# A minibinder against the Agrocybe pediades lectin

The starting design was a 76-residue minibinder that lay against a lectin from Agrocybe pediades by way of a short strand and two helices.

Target sequence: MSTSPVELPLSPGNKGWIAAVVNADFHQQAFIEVLNDKRNVITSATFQGRGTRVHMENIFDNKPHWSFGPFNYNATVRVTISNSRTGDSYVNSKMVGPLIINKAAETEYPIEFISSTVISEDLQDASHDDATVTVLQYKEPSK

Starting binder: QLQLRLEELEDSEEAKRVDRLMVRLARRFHPEFDEYAGEGPGPFEEEEEFLEGLSDLFFELKEAAQRVARELLRRQ

Backbone model:
Amino acid sequence: MSTSPVELPLSPGNKGWIAAVVNADFHQQAFIEVLNDKRNVITSATFQGRGTRVHMENIFDNKPHWSFGPFNYNATVRVTISNSRTGDSYVNSKMVGPLIINKAAETEYPIEFISSTVISEDLQDASHDDATVTVLQYKEPSK
Amino acid sequence: QLQLRLEELEDSEEAKRVDRLMVRLARRFHPEFDEYAGEGPGPFEEEEEFLEGLSDLFFELKEAAQRVARELLRRQ
């Protein structure tokens, strides 16, 4: 079974935010790429972390959140989760997802939120290390 | 891929916390939508509060997603 990256859509006009959470003894890494509508990578970030119920941090600035967009085209968020026993060499993790939870726009709540979560847990064995990446996107009001 | 609406999780404390955090986030970025005034939690006021709230939101979203994923695997 291939551990191909999981791709998540980012709709035109949507602002995106991303974070990753670990519950793991092994070092975890999330490599995040944002692709334009021509499939070119326009930006990327690498998150790392380990520990119990801990946000990963961007290795460049040590911040736990990253944002991108909005774009005026369909973009793609490409996610690769990997792990390392020692922190020196990472191997790709098997991923499940995306699982999508959304909140629809309504008259009293005019902003649609869409969250997409990718999971690297072996869901058949709940005692193991896990890492998740969640992309939260929302459409800014057009006025 | 599996898609759920937040209302489908209304029986869980995670869904309630997620909803409140989303309202606060919306109010931070779109204060012009006055219909939220006086109802529910106010916007995140300071950058530190915003960052903590955003971290809480992401944690709750991942918890909700993991629970759904484990339930689906259990049914297989």
């Amino acid at each position: 079974m291939s551990t191909s990256p999981v791709e998540l859509p980012l709709s035109p006009g949507n602002k995106g935010w991303i974070a990753a959470v670990v519950n793991a003894d092994f070092h975890q890494q999330a490599f995040i790429e944002v692709l334009n509508d021509k499939r070119n990578v326009i930006t990327s970030a690498t998150f790392q972390g380990r520990g119990t119920r801990v946000h990963m941090e961007n290795i460049f600035d040590n911040k736990p959140h990253w944002s991108f967009g909005p774009f005026n085209y369909n973009a793609t968020v490409r996610v690769t989760i990997s792990n390392s026993r020692t922190g020196d060499s990472y191997v790709n993790s098997k991923m499940v997802g995306p699982l999508i939870i959304n909140k629809a726009a309504e008259t009293e709540y005019p902003i649609e939120f869409i969250s997409s979560t990718v999971i690297s847990e072996d869901l058949q064995d709940a005692s193991h290390d896990d890492a998740t990446v969640t992309v939260l996107q929302y459409k800014e009001p057009s006025k | 891929q599996l898609q759920l609406r937040l209302e489908e999780l209304e029986d869980s404390e995670e869904a309630k916390r997620v909803d409140r955090l989303m309202v606060r986030l919306a109010r931070r970025f779109h204060p012009e939508f006055d219909e939220y005034a006086g109802e529910g939690p106010g916007p995140f006021e300071e950058e530190e509060e915003f960052l903590e709230g955003l971290s809480d939101l992401f944690f709750e979203l991942k918890e909700a997603a993991q629970r759904v994923a484990r339930e689906l695997l259990r049914r297989q």

The binder's N-terminal strand made backbone hydrogen bonds with target Ile100 and Asn102. Its first helix and the following loop covered target Lys103, Phe113 and the loop around Tyr109. Its second helix ran across the target's strands from Trp17 toward Glu121.

All structures and binding outcomes here are predictions, with no experimental measurement behind them. At each step a script changed the best binder so far, called the incumbent, and the variant was compared with it.

## The loop between the helices and the strand

The first step changed tyrosine 36 to valine. The tyrosine had rested on target Glu108 and hydrogen-bonded to its backbone. Against the incumbent, the variant likely tied on binding, and it was not kept. Valine only grazed Glu108, which suggested that the tyrosine's contacts contributed little.

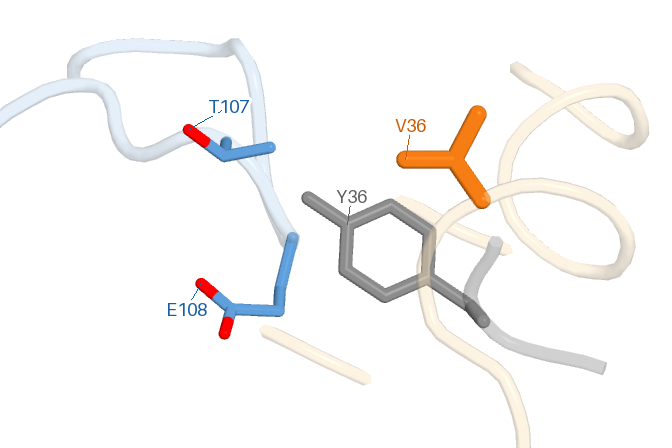
Tyrosine 36 to valine near target Thr107 and Glu108, with the old side chain gray, the new one orange and target residues blue. These views use one predicted model apiece and draw its polar contacts as dashes; only those that persist from model to model count as bonds in the text.

The second step changed leucine 4 to aspartate and tyrosine 36 to phenylalanine. Leu4 had paired through its backbone with target Ile100 and Asn102, while Tyr36 had met Glu108. In the model, the pair appeared to impair binding. Neither new residue held a steady contact, and binder Leu2 lost its bond to target Ile100. Aspartate suits strands poorly and position 36 had tolerated valine, so position 4 was the likelier cause, though it was not isolated.

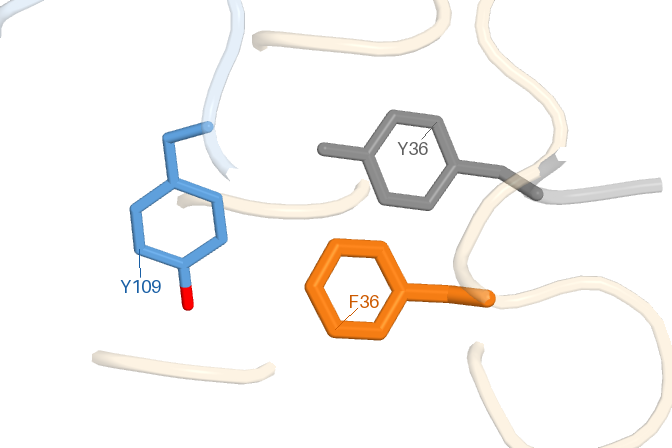
Tyrosine 36 to phenylalanine, with target Tyr109.

## The second helix and the N-terminal loops

The third step changed phenylalanine 50 to tryptophan and phenylalanine 59 to tyrosine. The former had lain against target Trp17, the latter against Val21 and Arg53. Binding was expected to decrease sharply relative to the incumbent. Trp50 kept its partner, but Tyr59 lost Val21 and the binder shifted. Either the larger ring or the added hydroxyl may have fitted badly.

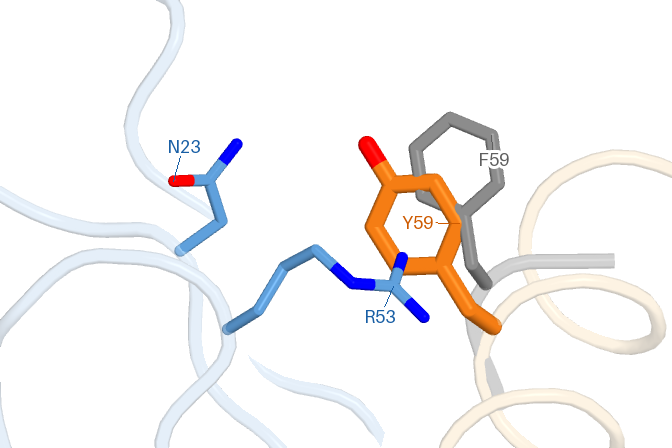
Phenylalanine 59 to tyrosine, with target Asn23 and Arg53.

The fourth step changed leucine 9 to tyrosine and alanine 65 to isoleucine. Leu9 had brushed target Ile101, and Ala65 had sat on Thr117. The predicted effect on binding was about neutral, so the incumbent stayed. Tyr9 found no steady partner, while Ile65 reached target Val96, Leu99, Thr117 and Ile119. The binder moved and lost some strand hydrogen bonds, perhaps offsetting the added hydrophobic packing.

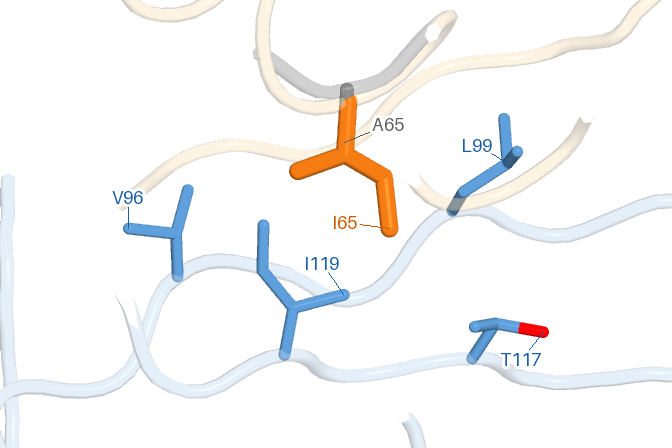
Alanine 65 to isoleucine, with target Val96, Leu99, Thr117 and Ile119.

The fifth step changed leucine 2 to proline and lysine 62 to asparagine. Leu2 had shared a backbone hydrogen bond with target Ile100, and Lys62 had lain across Val21 and Thr132. The pair was predicted to be strongly affinity-reducing. Asn62 kept both contacts and added a hydrogen bond to target Thr134, but Pro2 only skimmed Gly97 and Pro98, and the strand slipped away from Asn102. Proline lacks a backbone amide hydrogen and could have disrupted the pairing, although the asparagine may also have mattered.

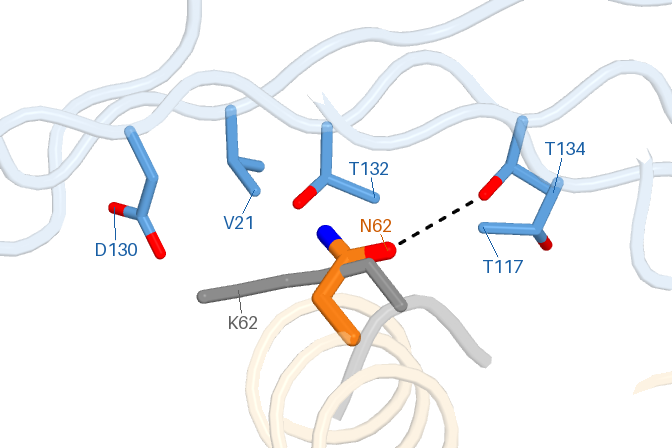
Lysine 62 to asparagine, with target Val21, Thr117, Asp130, Thr132 and Thr134.

The sixth step changed leucine 54 to alanine, at a position that had pressed against target Trp17 and His65. The variant likely lost to the incumbent on binding. Alanine held neither contact, and the binder shifted as far away as its strand. A methyl group was probably too short to cover the two rings.

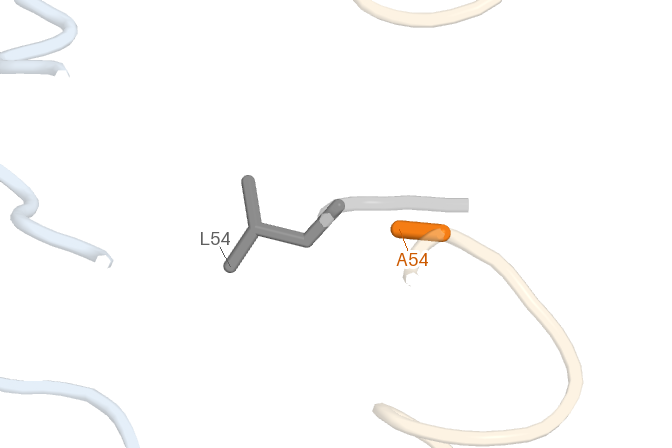
Leucine 54 to alanine, with no target residue near enough to draw.

The seventh step changed glutamate 52 to aspartate. This second-helix residue had made no lasting contact with the target. The change appeared to enhance modeled binding, and the variant became the incumbent. Asp52 also stayed clear of the target, while binder Gln66 gained a hydrogen bond to target Asp130. The contacts did not explain how the shorter side chain helped.

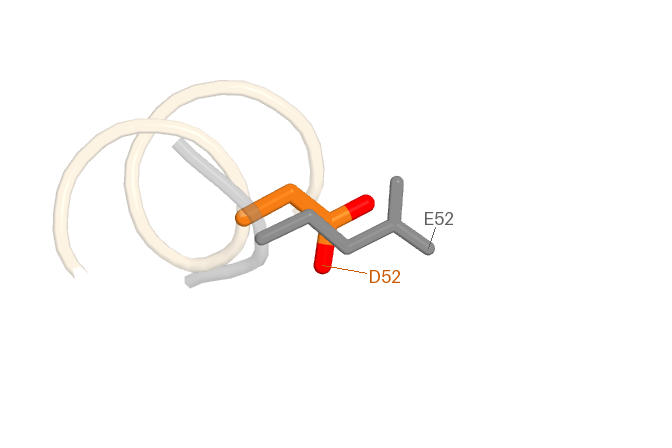
Glutamate 52 to aspartate, with no target residue within drawing range.

The eighth step changed phenylalanine 59 to histidine and alanine 69 to valine. Phe59 had covered target Val21 and Arg53, while Ala69 had only just reached Leu99 and Ile119. Binding was expected to fall steeply. His59 retained a glancing contact with Arg53, Val69 met target Val96, and the binder moved. Like tyrosine earlier, the more polar ring lost Val21. This hinted at a preference for phenylalanine, but both variants carried a second change.

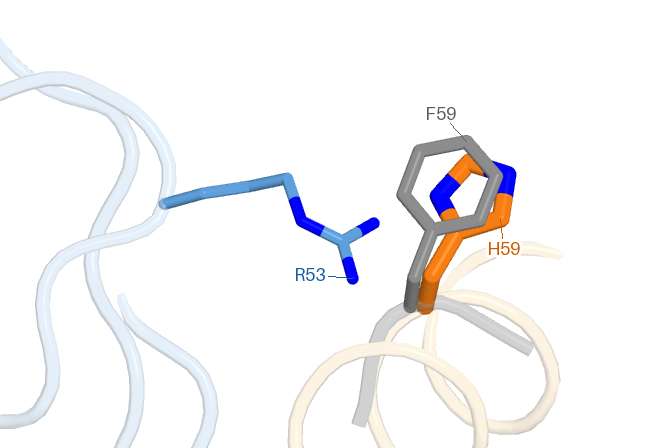
Phenylalanine 59 to histidine, with target Arg53.

The ninth step changed glutamine 66 to lysine. The glutamine had rested on target Ile119 and Thr132 and hydrogen-bonded to Asp130. The computed effect on binding was strongly detrimental. Lys66 lay against Ile119 and Glu121 instead, and binder Arg70 lost its salt bridge to target Glu121. Nearby acids might seem to invite a lysine, but it apparently fitted this polar network less well than the neutral amide.

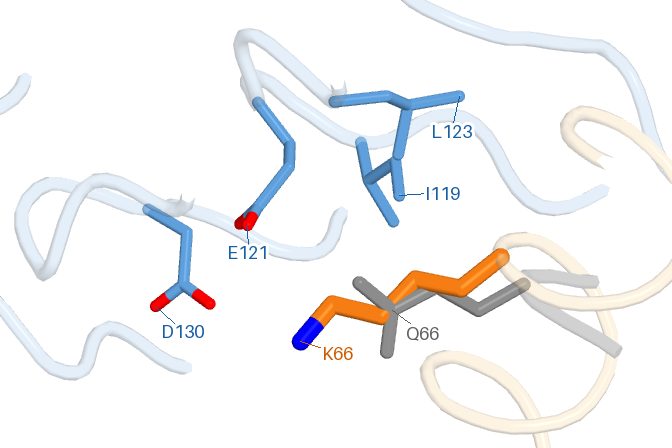
Glutamine 66 to lysine, with target Ile119, Glu121, Leu123 and Asp130.

## Contacts across the strand and both helices

The tenth step changed glutamine 1 to isoleucine and arginine 27 to tyrosine. Gln1 had touched target Pro98 and Ile100, and Arg27 had hydrogen-bonded to Tyr109. The prediction marked the pair as heavily affinity-reducing. Ile1 kept only Pro98, Tyr27 had no steady partner, and the binder shifted, breaking strand bonds to target Ile100 and Asn102. Disturbance at either site could have been responsible.

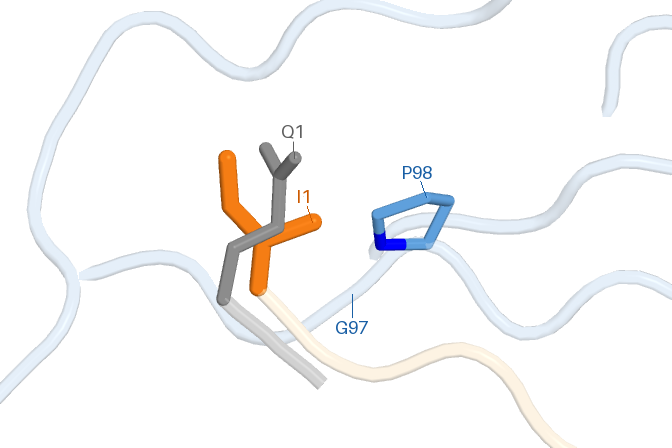
Glutamine 1 to isoleucine, with target Gly97 and Pro98.

The eleventh step changed leucine 54 to threonine, again beside target Trp17 and His65. Against the incumbent, it likely lost on binding by a wide margin. Threonine, like alanine, held neither ring, and the binder moved. Both results suggested a need for leucine's hydrophobic reach. Threonine's polarity and poorer fit in helices may have added to the cost.

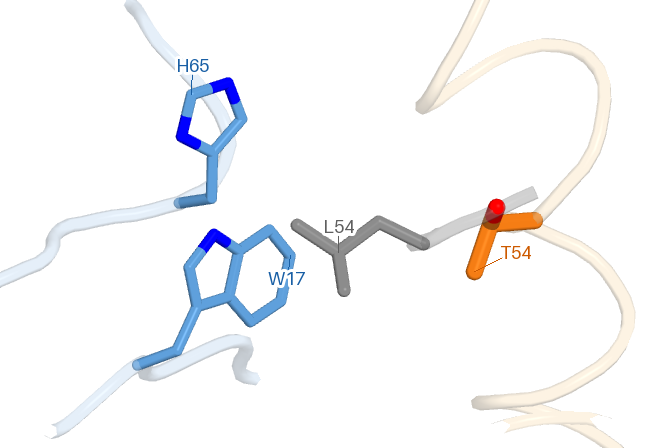
Leucine 54 to threonine, with target Trp17 and His65.

The twelfth step changed leucine 9 to asparagine and leucine 51 to histidine. Leu9 now rested on target Ile101, and Leu51 lightly touched His65. Together the changes appeared to impair modeled binding severely. Neither replacement kept a steady contact, and the binder shifted. Making two hydrophobic positions polar may have weakened the interface or the binder's own packing, but their shares could not be separated.

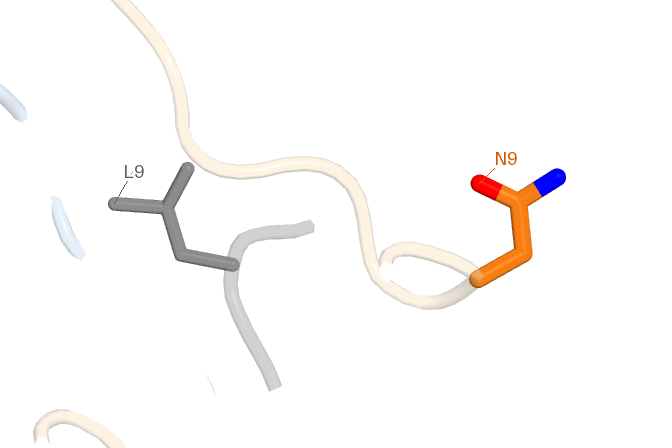
Leucine 9 to asparagine, with no target residue close enough to show.

The thirteenth step changed aspartate 11 to proline and glutamine 66 to lysine. Asp11 had been in a loop without a steady target partner, while Gln66 had engaged target Ile119, Thr132 and Asp130. Binding was expected to decrease relative to the incumbent. Pro11 made no lasting contact. This time Lys66 kept Ile119 and Thr132 and formed a salt bridge with Asp130. The predicted loss was milder than with lysine alone, yet even this charge pairing did not appear to replace what glutamine offered.

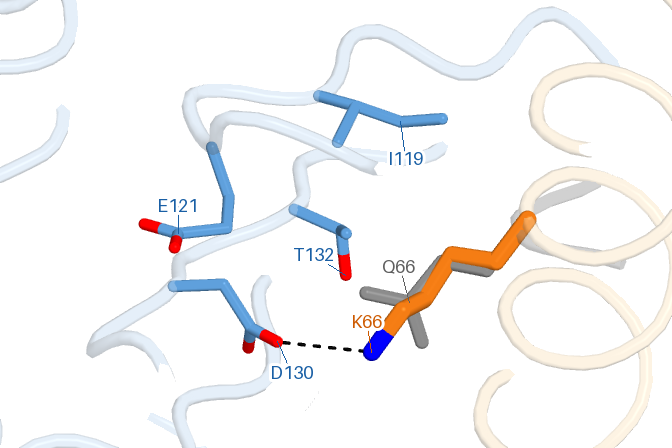
Glutamine 66 to lysine, with target Ile119, Glu121, Asp130 and Thr132.

The fourteenth step changed leucine 61 to glutamine, where the second helix had packed against target Ser115 and Thr134. The predicted effect on binding was severely detrimental. The variant could not be placed reliably on the target, so its contacts were unknown. Although serine and threonine carry hydroxyls, this patch seemed to favor a nonpolar partner, perhaps because a buried amide would lack suitable hydrogen bonds.

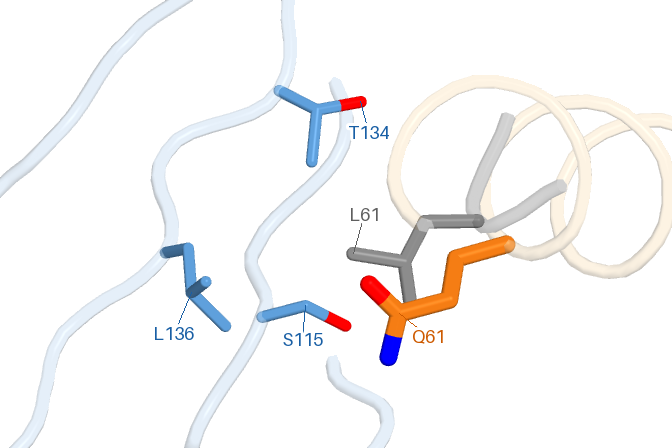
Leucine 61 to glutamine, with the variant laid onto the incumbent's pose beside target Ser115, Thr134 and Leu136.

The fifteenth step changed methionine 22 to arginine. This first-helix residue had lain against target Lys103 and Phe113. The change was predicted to be strongly affinity-reducing. Arginine kept both contacts but brought its positive charge close to Lys103, which lost its salt bridge to binder Asp19 and paired with binder Glu7. Repulsion at a site suited to a neutral, greasy side chain was the likely reason.

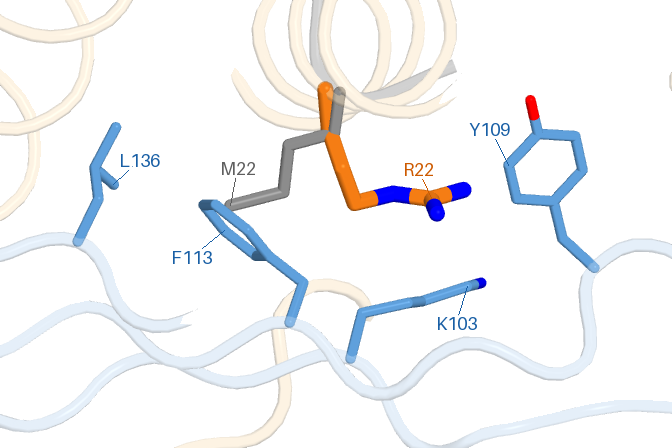
Methionine 22 to arginine, with target Lys103, Tyr109, Phe113 and Leu136.

The sixteenth step changed leucine 4 to tryptophan and histidine 30 to tyrosine. Leu4 had made backbone bonds with target Ile100 and Asn102, and His30 had touched Pro110, Ile111 and Pro141. The pair likely won on binding, and the variant became the incumbent. Trp4 preserved the strand pairing and added packing against target Leu99, while Tyr30 kept the histidine's partners. Larger aromatic rings may have covered these nonpolar surfaces better, but neither change could be credited alone.

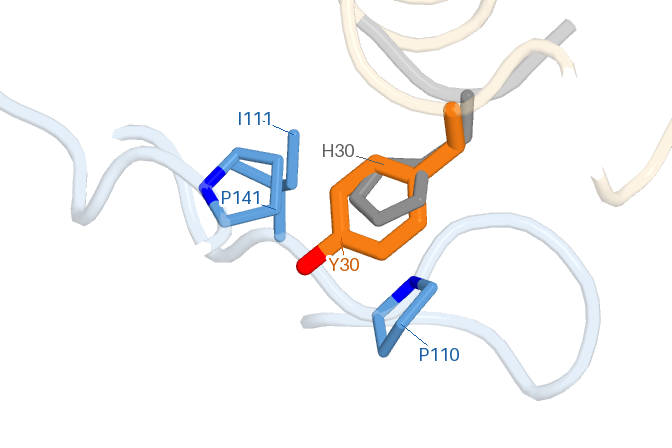
Histidine 30 to tyrosine, with target Pro110, Ile111 and Pro141.

The seventeenth step changed arginine 27 to leucine and phenylalanine 58 to tryptophan. Arg27 had packed against and hydrogen-bonded to target Tyr109. Phe58 had nestled among target Trp17, Ile18, Ala19, His65, Thr134 and Leu136. The changes appeared to impair predicted binding greatly, and no trustworthy placement emerged. Tryptophan may have been too large for so enclosed a site, though leucine also lacked the arginine's hydrogen-bonding group.

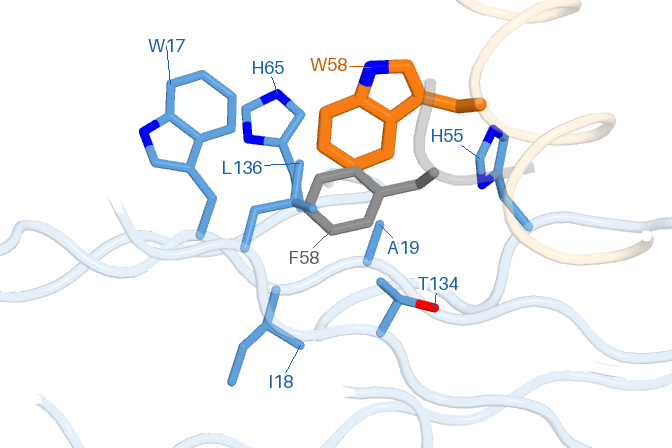
Phenylalanine 58 to tryptophan, with target Trp17, Ile18, Ala19, His55, His65, Thr134 and Leu136.

## The assembled interface

The best design came from the sixteenth step and carried glutamate 52 to aspartate, leucine 4 to tryptophan and histidine 30 to tyrosine. It was predicted to bind far better than the starting design, with a confidently modeled interface.

Final binder: QLQWRLEELEDSEEAKRVDRLMVRLARRFYPEFDEYAGEGPGPFEEEEEFLDGLSDLFFELKEAAQRVARELLRRQ

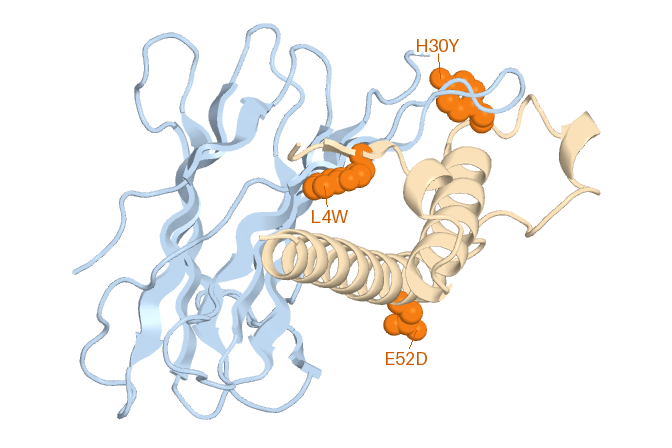
The final complex, with the target pale blue, the binder pale orange and the side chains that differ from the start as orange spheres.

The predictions favored a hydrophobic face on the binder's second helix. Single changes supported Leu54 against target Trp17 and His65, and Leu61 against Ser115 and Thr134. Paired changes pointed less firmly to phenylalanine at binder positions 58 and 59. Farther along, neutral Gln66 was preferred to lysine, next to the salt bridge from binder Arg70 to target Glu121. Binder Asp52 was favored for reasons that remained unclear.

Elsewhere, the predictions favored a strand able to pair with target Ile100 and Asn102, and an uncharged, hydrophobic residue at binder position 22 against target Lys103 and Phe113. Binder Trp4 and Tyr30 were favored as a pair, covering target Leu99 and the Pro110, Ile111 and Pro141 patch. Binder position 36 tolerated valine, whereas both variants that replaced Arg27, each with a second change, fared poorly.

On this computed evidence, a designer would avoid short or polar residues at binder position 54, an amide at 61 and positive charge at 22 or 66. Proline or aspartate in the pairing segment and extra bulk at binder position 58 were also suspect, though never tested alone.